Client: An exposed phenylalanine sits among charged side chains on a helix of the bacterial protein GrdX. What does an antibody Fv need to bind there?

The target is: MIEPLFIVTNNPMSKEKFEKDYEVIYIDGVAMEVLKKVRDFIHIGHKLLTHPLMGSVKPNETPYRTVCVSKEKLQGLDMQSLEFIENSIVTTEKFLKDFRTPNWSEKILLDFQLIDSDLIDHAIN

The starting Fv is: VH: QVQLQESGPGLVKPSQTLSLTCSFSGFSLSTSGVAVGWIRQPSGKGLEWLAYIEYSGYTSYNPSLKSRLTISKDTSKNQVSLKITSVTAADTAVYFCARRFVDGYDYWGQGTLVTVSS VL: DIQMTQSTSSLSASVGDRVTITCRASQRIGISLAWYQQKPGKAVKLLIYYTDNLQSGVPSRFSGSGSGTDYTLTISSLQQEDFATYFCQQSLSSRPTFGQGTKLEIK

Predicted starting complex, target first:
Amino acid sequence: MIEPLFIVTNNPMSKEKFEKDYEVIYIDGVAMEVLKKVRDFIHIGHKLLTHPLMGSVKPNETPYRTVCVSKEKLQGLDMQSLEFIENSIVTTEKFLKDFRTPNWSEKILLDFQLIDSDLIDHAIN
Amino acid sequence: QVQLQESGPGLVKPSQTLSLTCSFSGFSLSTSGVAVGWIRQPSGKGLEWLAYIEYSGYTSYNPSLKSRLTISKDTSKNQVSLKITSVTAADTAVYFCARRFVDGYDYWGQGTLVTVSS
Amino acid sequence: DIQMTQSTSSLSASVGDRVTITCRASQRIGISLAWYQQKPGKAVKLLIYYTDNLQSGVPSRFSGSGSGTDYTLTISSLQQEDFATYFCQQSLSSRPTFGQGTKLEIK
Repeated sequence: MIEPLFIVTNNPMSKEKFEKDYEVIYIDGVAMEVLKKVRDFIHIGHKLLTHPLMGSVKPNETPYRTVCVSKEKLQGLDMQSLEFIENSIVTTEKFLKDFRTPNWSEKILLDFQLIDSDLIDHAIN
Repeated sequence: QVQLQESGPGLVKPSQTLSLTCSFSGFSLSTSGVAVGWIRQPSGKGLEWLAYIEYSGYTSYNPSLKSRLTISKDTSKNQVSLKITSVTAADTAVYFCARRFVDGYDYWGQGTLVTVSS
Repeated sequence: DIQMTQSTSSLSASVGDRVTITCRASQRIGISLAWYQQKPGKAVKLLIYYTDNLQSGVPSRFSGSGSGTDYTLTISSLQQEDFATYFCQQSLSSRPTFGQGTKLEIK
């Protein structure tokens, strides 16, 4: 992916890894806050460059999300991006309602941070 | 045109529950990205955000007050309600409701003064 | 929570002046910063959203800038109707917070 982008994440490993080459918007909060912030950016004309729930890890299991959006704003709303982000929010809410996030050890949390950052690194490089 | 109006009791005694209603027109709280929030301002002081409720029903609360706050909506009536339990003199303020769309609060009500006094 | 600081509580200026109001966040908030105007007896008015986007109906003499933690609101040529209190607000988190306000007074 070569289009100019910025990154929205709650993953400290993604922040550290990508901030040297990209603008990173770091949210010290839950993954749902990342999704909702990306939704707000889509409403002002940015588009998704990565799927918000990219990867195979269930939304209730991983506490981390990293999402790439375009720097360039469209004159209108990108309807595909809006559909993807709204579906991602609904899916995440359903999983969190039906299941809870396990009380992971620090080591396992670091593994989730690595998985999340590596997925994005592969997608943009 | 978007309009919001607050209604409340004016005067509340300490330890009671303060109930506020925001009635709005010109938009629907069922529209994607729309939220309604409550902000208060004590006399001569700054703005303090209290809570919002989104079109989806998701709620967010000011963490310093969260145990005392309840926000709810009635989308069919175009109303949002806020309750604050166990009020004290520190809760005396002008209370605003406002629409959040995208970023920031783009339309505000005129505010309603609530005084907490014995 | 993210603390928003407006270090200047009051600012005096004359009509025609270029005025700059500053705001600092306790952590990086990127472009997620809004500016509001408040006049006594009037509804609060959104001026700027996402750092530098002018709200519909706001005069072009208002502009915003900044990044990271430091943000400014600029009025390029102050008008009589611009004397008011100005607040910044971070919109990064789901729990927005406001600066204390800067009152702009006529000199």

Consultant: The structures and binding effects here all come from computation, and none is an experimental observation. Numbering is sequential along each chain. That phenylalanine, target F41, forms a hydrophobic patch with I44, beside the charged K36, K37, R39 and D40. Each variant is built on and compared with the incumbent, the best design so far.

Client: What does heavy R100E do in CDR-H3?

Consultant: It gives a predicted loss. The arginine forms a salt bridge with target D40, despite lying near the positive R39. Glutamate cannot be placed reliably, but it would presumably repel D40.

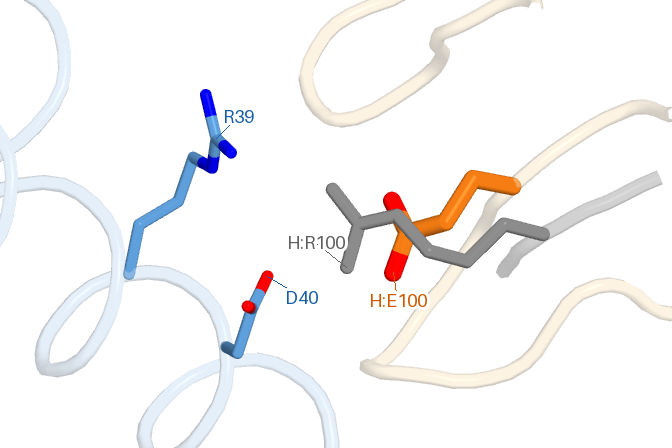
Heavy R100E is shown with the old side chain gray, the new one orange, and target R39 and D40 blue. Throughout, dashed lines are the polar contacts of just the one model drawn; the text counts only contacts that most of the models share.

Client: And heavy Y55H, in CDR-H2?

Consultant: Predicted binding is essentially unchanged, so tyrosine stays. It hydrogen-bonds to target R39 and E86, whereas histidine only grazes R39. Heavy R100 also loses its unfavorable closeness to R39, which may compensate.

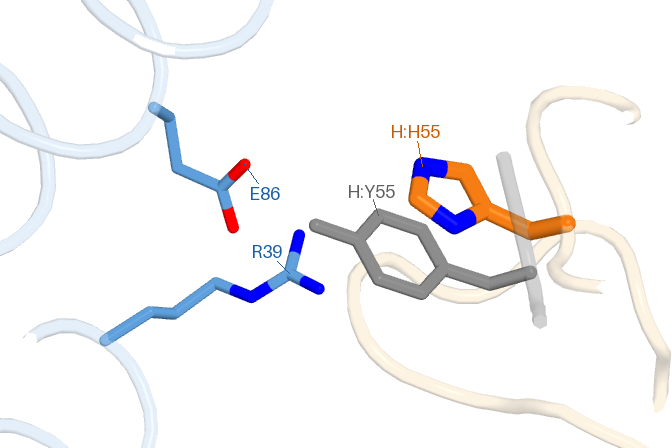
Heavy Y55H appears with target R39 and E86.

Client: What about light Y50F in CDR-L2 with light R95K in CDR-L3?

Consultant: The pair brings a predicted gain and becomes the incumbent. Either ring at light 50 rests against target F41 and I44, while the lysine gives up arginine's faint contact with target E33. Shedding a hydroxyl may suit the hydrophobic patch, but this variant cannot separate the two mutations.

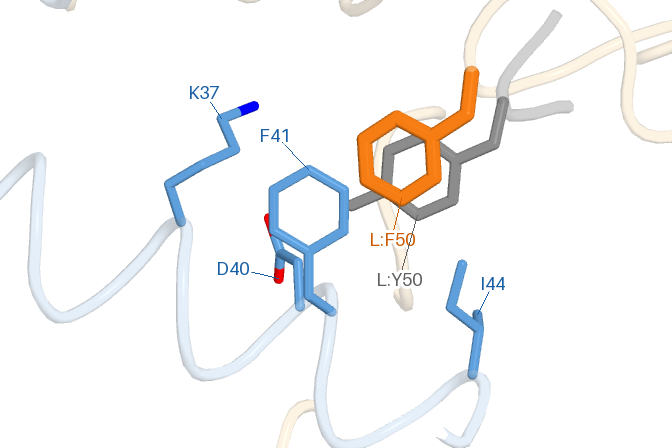
Light Y50F is drawn with target K37, D40, F41 and I44.

Client: How does heavy V102Y fare in CDR-H3?

Consultant: It is far inferior by the score. Valine sits against target I44, and the tyrosine has no dependable modelled position. The ring may be too large for the space.

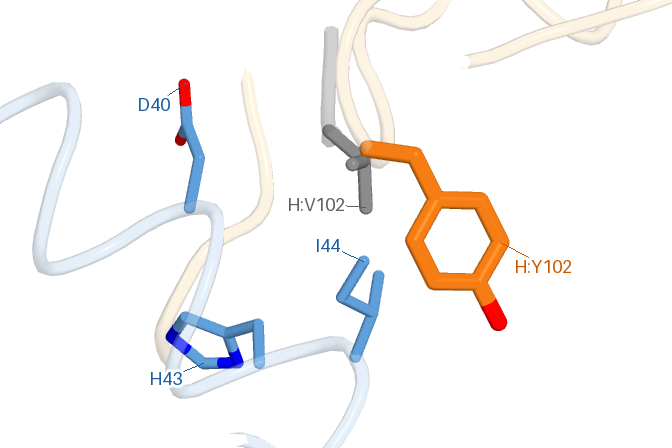
Heavy V102Y is shown beside target D40, H43 and I44.

Client: Suppose heavy R100E is combined with the reversion light F50Y?

Consultant: Predicted binding is greatly reduced. The mutations remove the arginine that pairs with target D40 and return a hydroxyl to the ring facing F41 and I44. The resulting geometry is uncertain, and both could contribute.

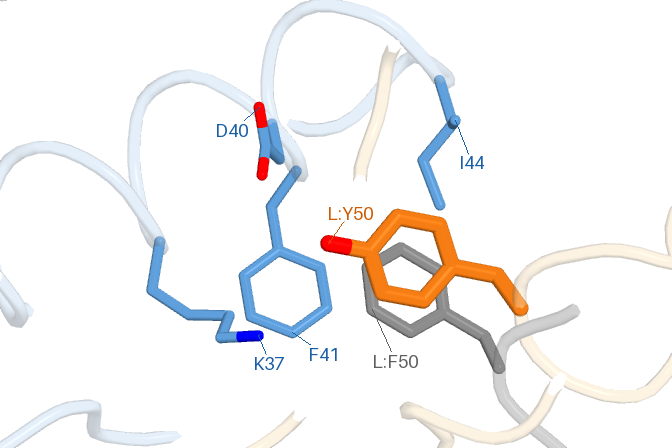
Light F50Y appears with target K37, D40, F41 and I44.

Client: And heavy F101N with heavy V102Q, both in CDR-H3?

Consultant: That is computed to be strongly unfavorable. In the incumbent, these residues cover target H43 and I44 respectively. The variant yields no trustworthy structure, but two polar amides probably replace that nonpolar packing poorly.

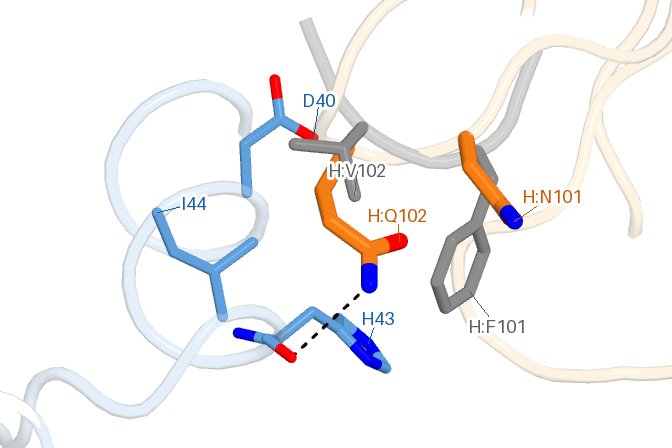
Heavy F101N and V102Q are drawn with target D40, H43 and I44.

Client: What happens with light I31Y in CDR-L1?

Consultant: Predicted binding is improved, and the mutation is carried forward. Isoleucine contacts target F41. Tyrosine keeps that contact, extends to I25 and E23, and hydrogen-bonds to E23, so both its ring and its hydroxyl appear useful. Elsewhere, heavy S32 gains a hydrogen bond to target H43, and heavy Y55 settles against target R39.

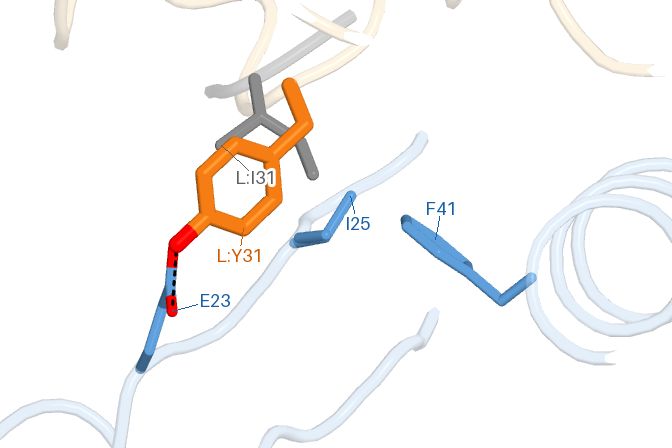
Light I31Y is shown with target E23, I25 and F41.

Client: What does light F50Y do alone?

Consultant: It causes a large predicted loss. Tyrosine still meets target F41 and I44 but loses phenylalanine's packing against D40, and light Y31 loses its contact with F41. The hydroxyl seems hard to accommodate here, which suggests that its removal helps in the earlier pair with light R95K.

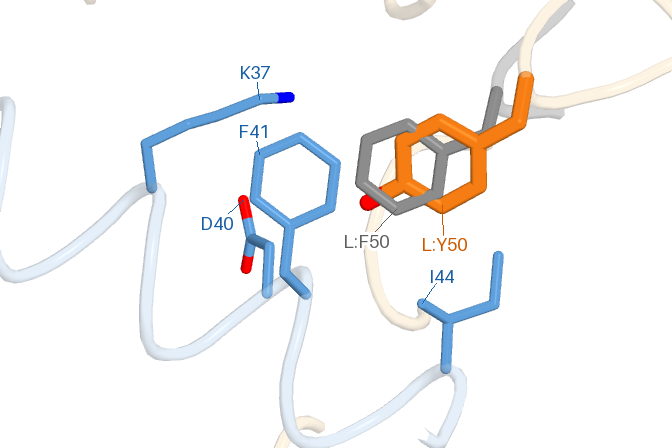
Light F50Y is drawn among target K37, D40, F41 and I44.

Client: And light S93N, in CDR-L3?

Consultant: This variant is far superior by the score and takes over as incumbent. Serine brushes target E33, and asparagine only brushes E33 and I27. Heavy R100 is no longer near the positive target K37, but that also happens with light F50Y alone. The contacts do not explain a gain this large.

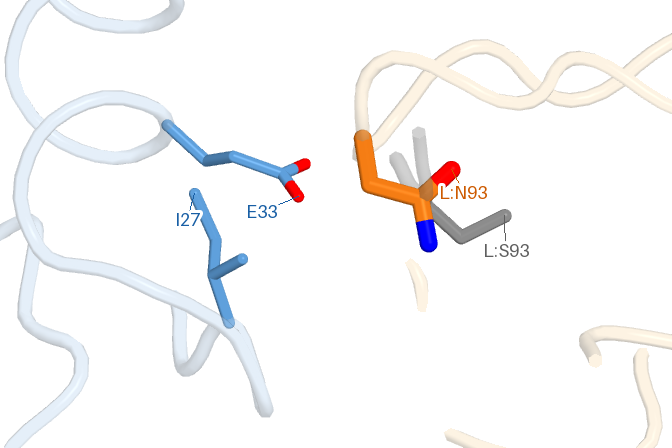
Light S93N appears beside target I27 and E33.

Client: How about heavy E54S in CDR-H2 together with light F50Y?

Consultant: The result is a large predicted loss. Serine cannot replace glutamate's salt bridges to target K36 and R39, and the hydroxyl returns to the ring that covers D40, F41 and I44. The variant's arrangement is unresolved, as is each mutation's share.

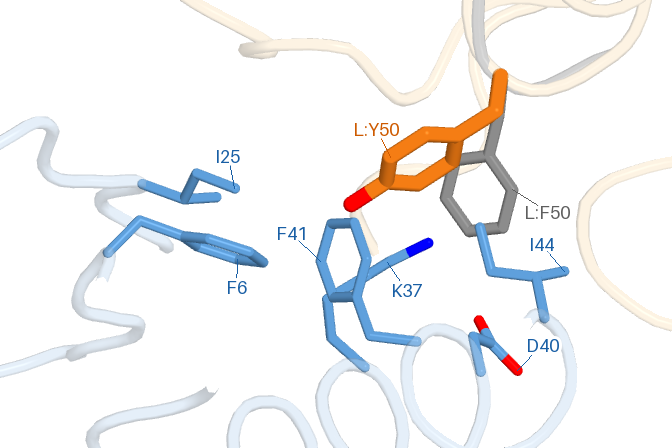
Light F50Y, overlaid on the earlier design's pose, is shown with target K37, D40, F41 and I44.

Client: What comes of heavy Y58W in CDR-H2?

Consultant: It is about level by the score, so the incumbent stands. Tyrosine lies against target K36, and tryptophan reaches M32 as well. Other contacts appear, including a hydrogen bond from heavy S56 to target E93, yet they bring no clear predicted benefit.

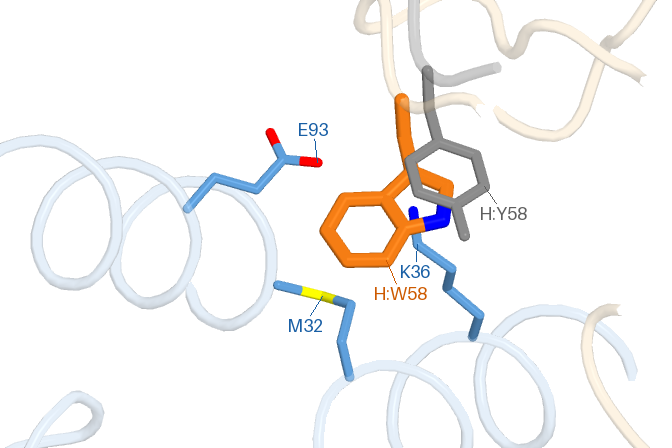
Heavy Y58W is drawn with target M32, K36 and E93.

Client: And heavy V102I?

Consultant: Predicted binding is about the same, and valine remains. Both side chains nestle against target D40, H43 and I44. This spot apparently accepts one more aliphatic carbon, though not a tyrosine ring.

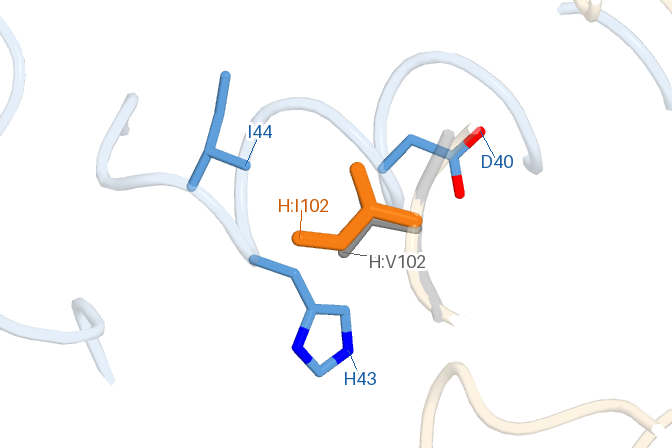
Heavy V102I appears with target D40, H43 and I44.

Client: What about its neighbor, with heavy F101Y?

Consultant: The mutation is computed to be roughly neutral and is not kept. Packing against target H43 gives way to a hydrogen bond with the same residue, plausibly an even trade.

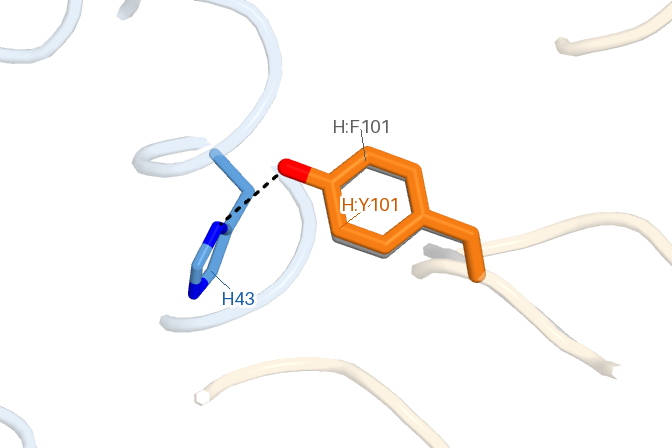
Heavy F101Y is shown beside target H43.

Client: How do light G30L in CDR-L1 and light N53Q in CDR-L2 fare together?

Consultant: Predicted binding is sharply reduced. Glycine just skims target I25, and asparagine hydrogen-bonds to target K73. Leucine might crowd the target strand, or the longer glutamine might misalign that bond, but neither can be located with confidence or blamed alone.

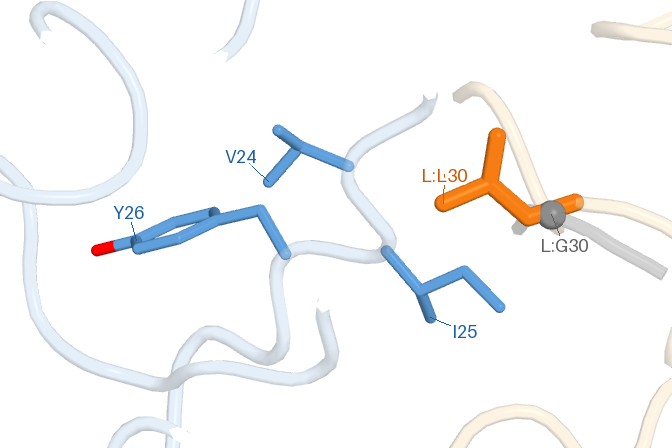
Light G30L is drawn with target V24, I25 and Y26.

Client: And light S91G, in CDR-L3?

Consultant: There is no clear predicted change, so serine stays. The hydrogen bond to target K37 comes from the backbone, and glycine makes it too.

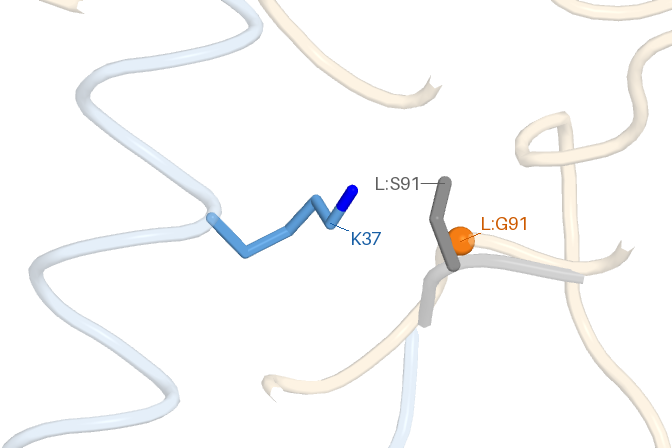
Light S91G appears with target K37.

Client: What of heavy E54R with light S91W?

Consultant: Together they are computed to be highly unfavorable. Arginine puts a positive charge where glutamate pairs with target K36 and R39, and tryptophan adds bulk at the backbone bond to K37. Repulsion and crowding are both plausible, with no reliable structure to decide between them.

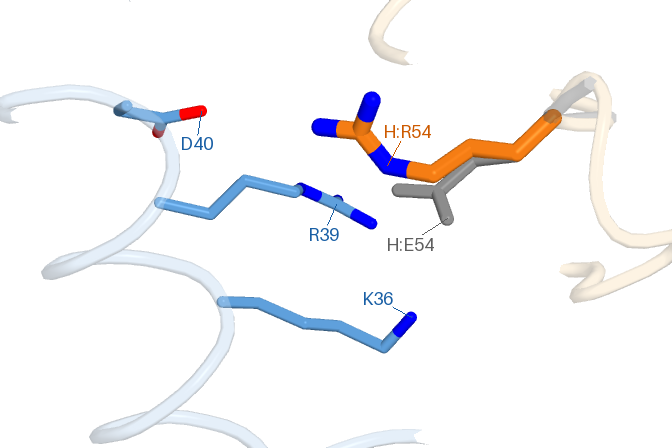
Heavy E54R, overlaid on the earlier design's pose, is shown with target K36, R39 and D40.

Client: And heavy E54S by itself?

Consultant: It is inferior by the score. The salt bridges to target K36 and R39 vanish, and serine finds no lasting partner. Heavy S32 also loses its hydrogen bond to target H43, while heavy S56 gains one to target E93. The negative charge at heavy 54 therefore seems to matter.

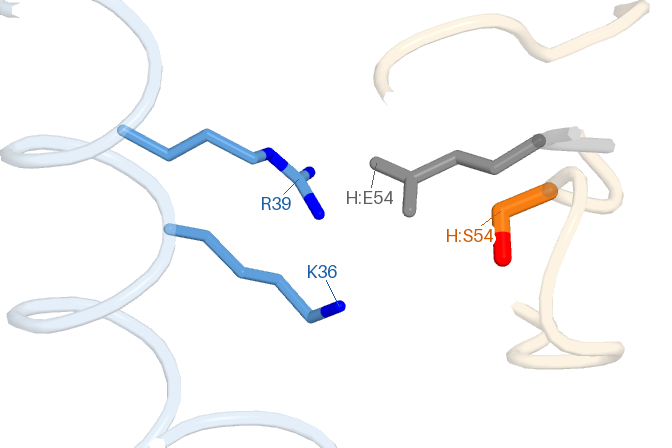
Heavy E54S is drawn beside target K36 and R39.

Client: Which design comes out best overall?

Consultant: The one carrying light I31Y, Y50F, S93N and R95K, with the heavy chain unaltered. Its predicted binding is greatly improved over the start, and its interface is modelled with confidence.

Its sequence is: VH: QVQLQESGPGLVKPSQTLSLTCSFSGFSLSTSGVAVGWIRQPSGKGLEWLAYIEYSGYTSYNPSLKSRLTISKDTSKNQVSLKITSVTAADTAVYFCARRFVDGYDYWGQGTLVTVSS VL: DIQMTQSTSSLSASVGDRVTITCRASQRIGYSLAWYQQKPGKAVKLLIYFTDNLQSGVPSRFSGSGSGTDYTLTISSLQQEDFATYFCQQSLNSKPTFGQGTKLEIK

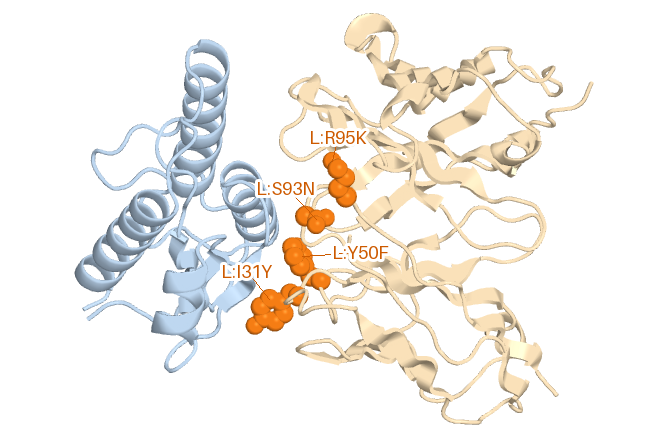
The whole complex shows the target in pale blue and the binder in pale orange, with side chains that differ from the start as orange spheres.

Client: So what does this target want from a binder?

Consultant: The predictions favor close-fitting nonpolar cover for target F41 and I44, with phenylalanine at light 50 and valine or isoleucine at heavy 102. Tyrosine at light 31 extends that cover toward target I25 and E23, and either phenylalanine or tyrosine at heavy 101 suits target H43. Around this patch they favor complementary charges: heavy E54 for target K36 and R39, and heavy R100 for target D40. Heavy D103 also pairs with target K37, though no variant tests it. Asparagine is preferred at light 93, for unclear reasons.

They disfavor tyrosine at light 50 or heavy 102, removing the acid at heavy 54, and reversing the charge at heavy 100. Amides at heavy 101 and 102, light G30L with N53Q, and heavy E54R with light S91W are disfavored too, though only as pairs can they be judged.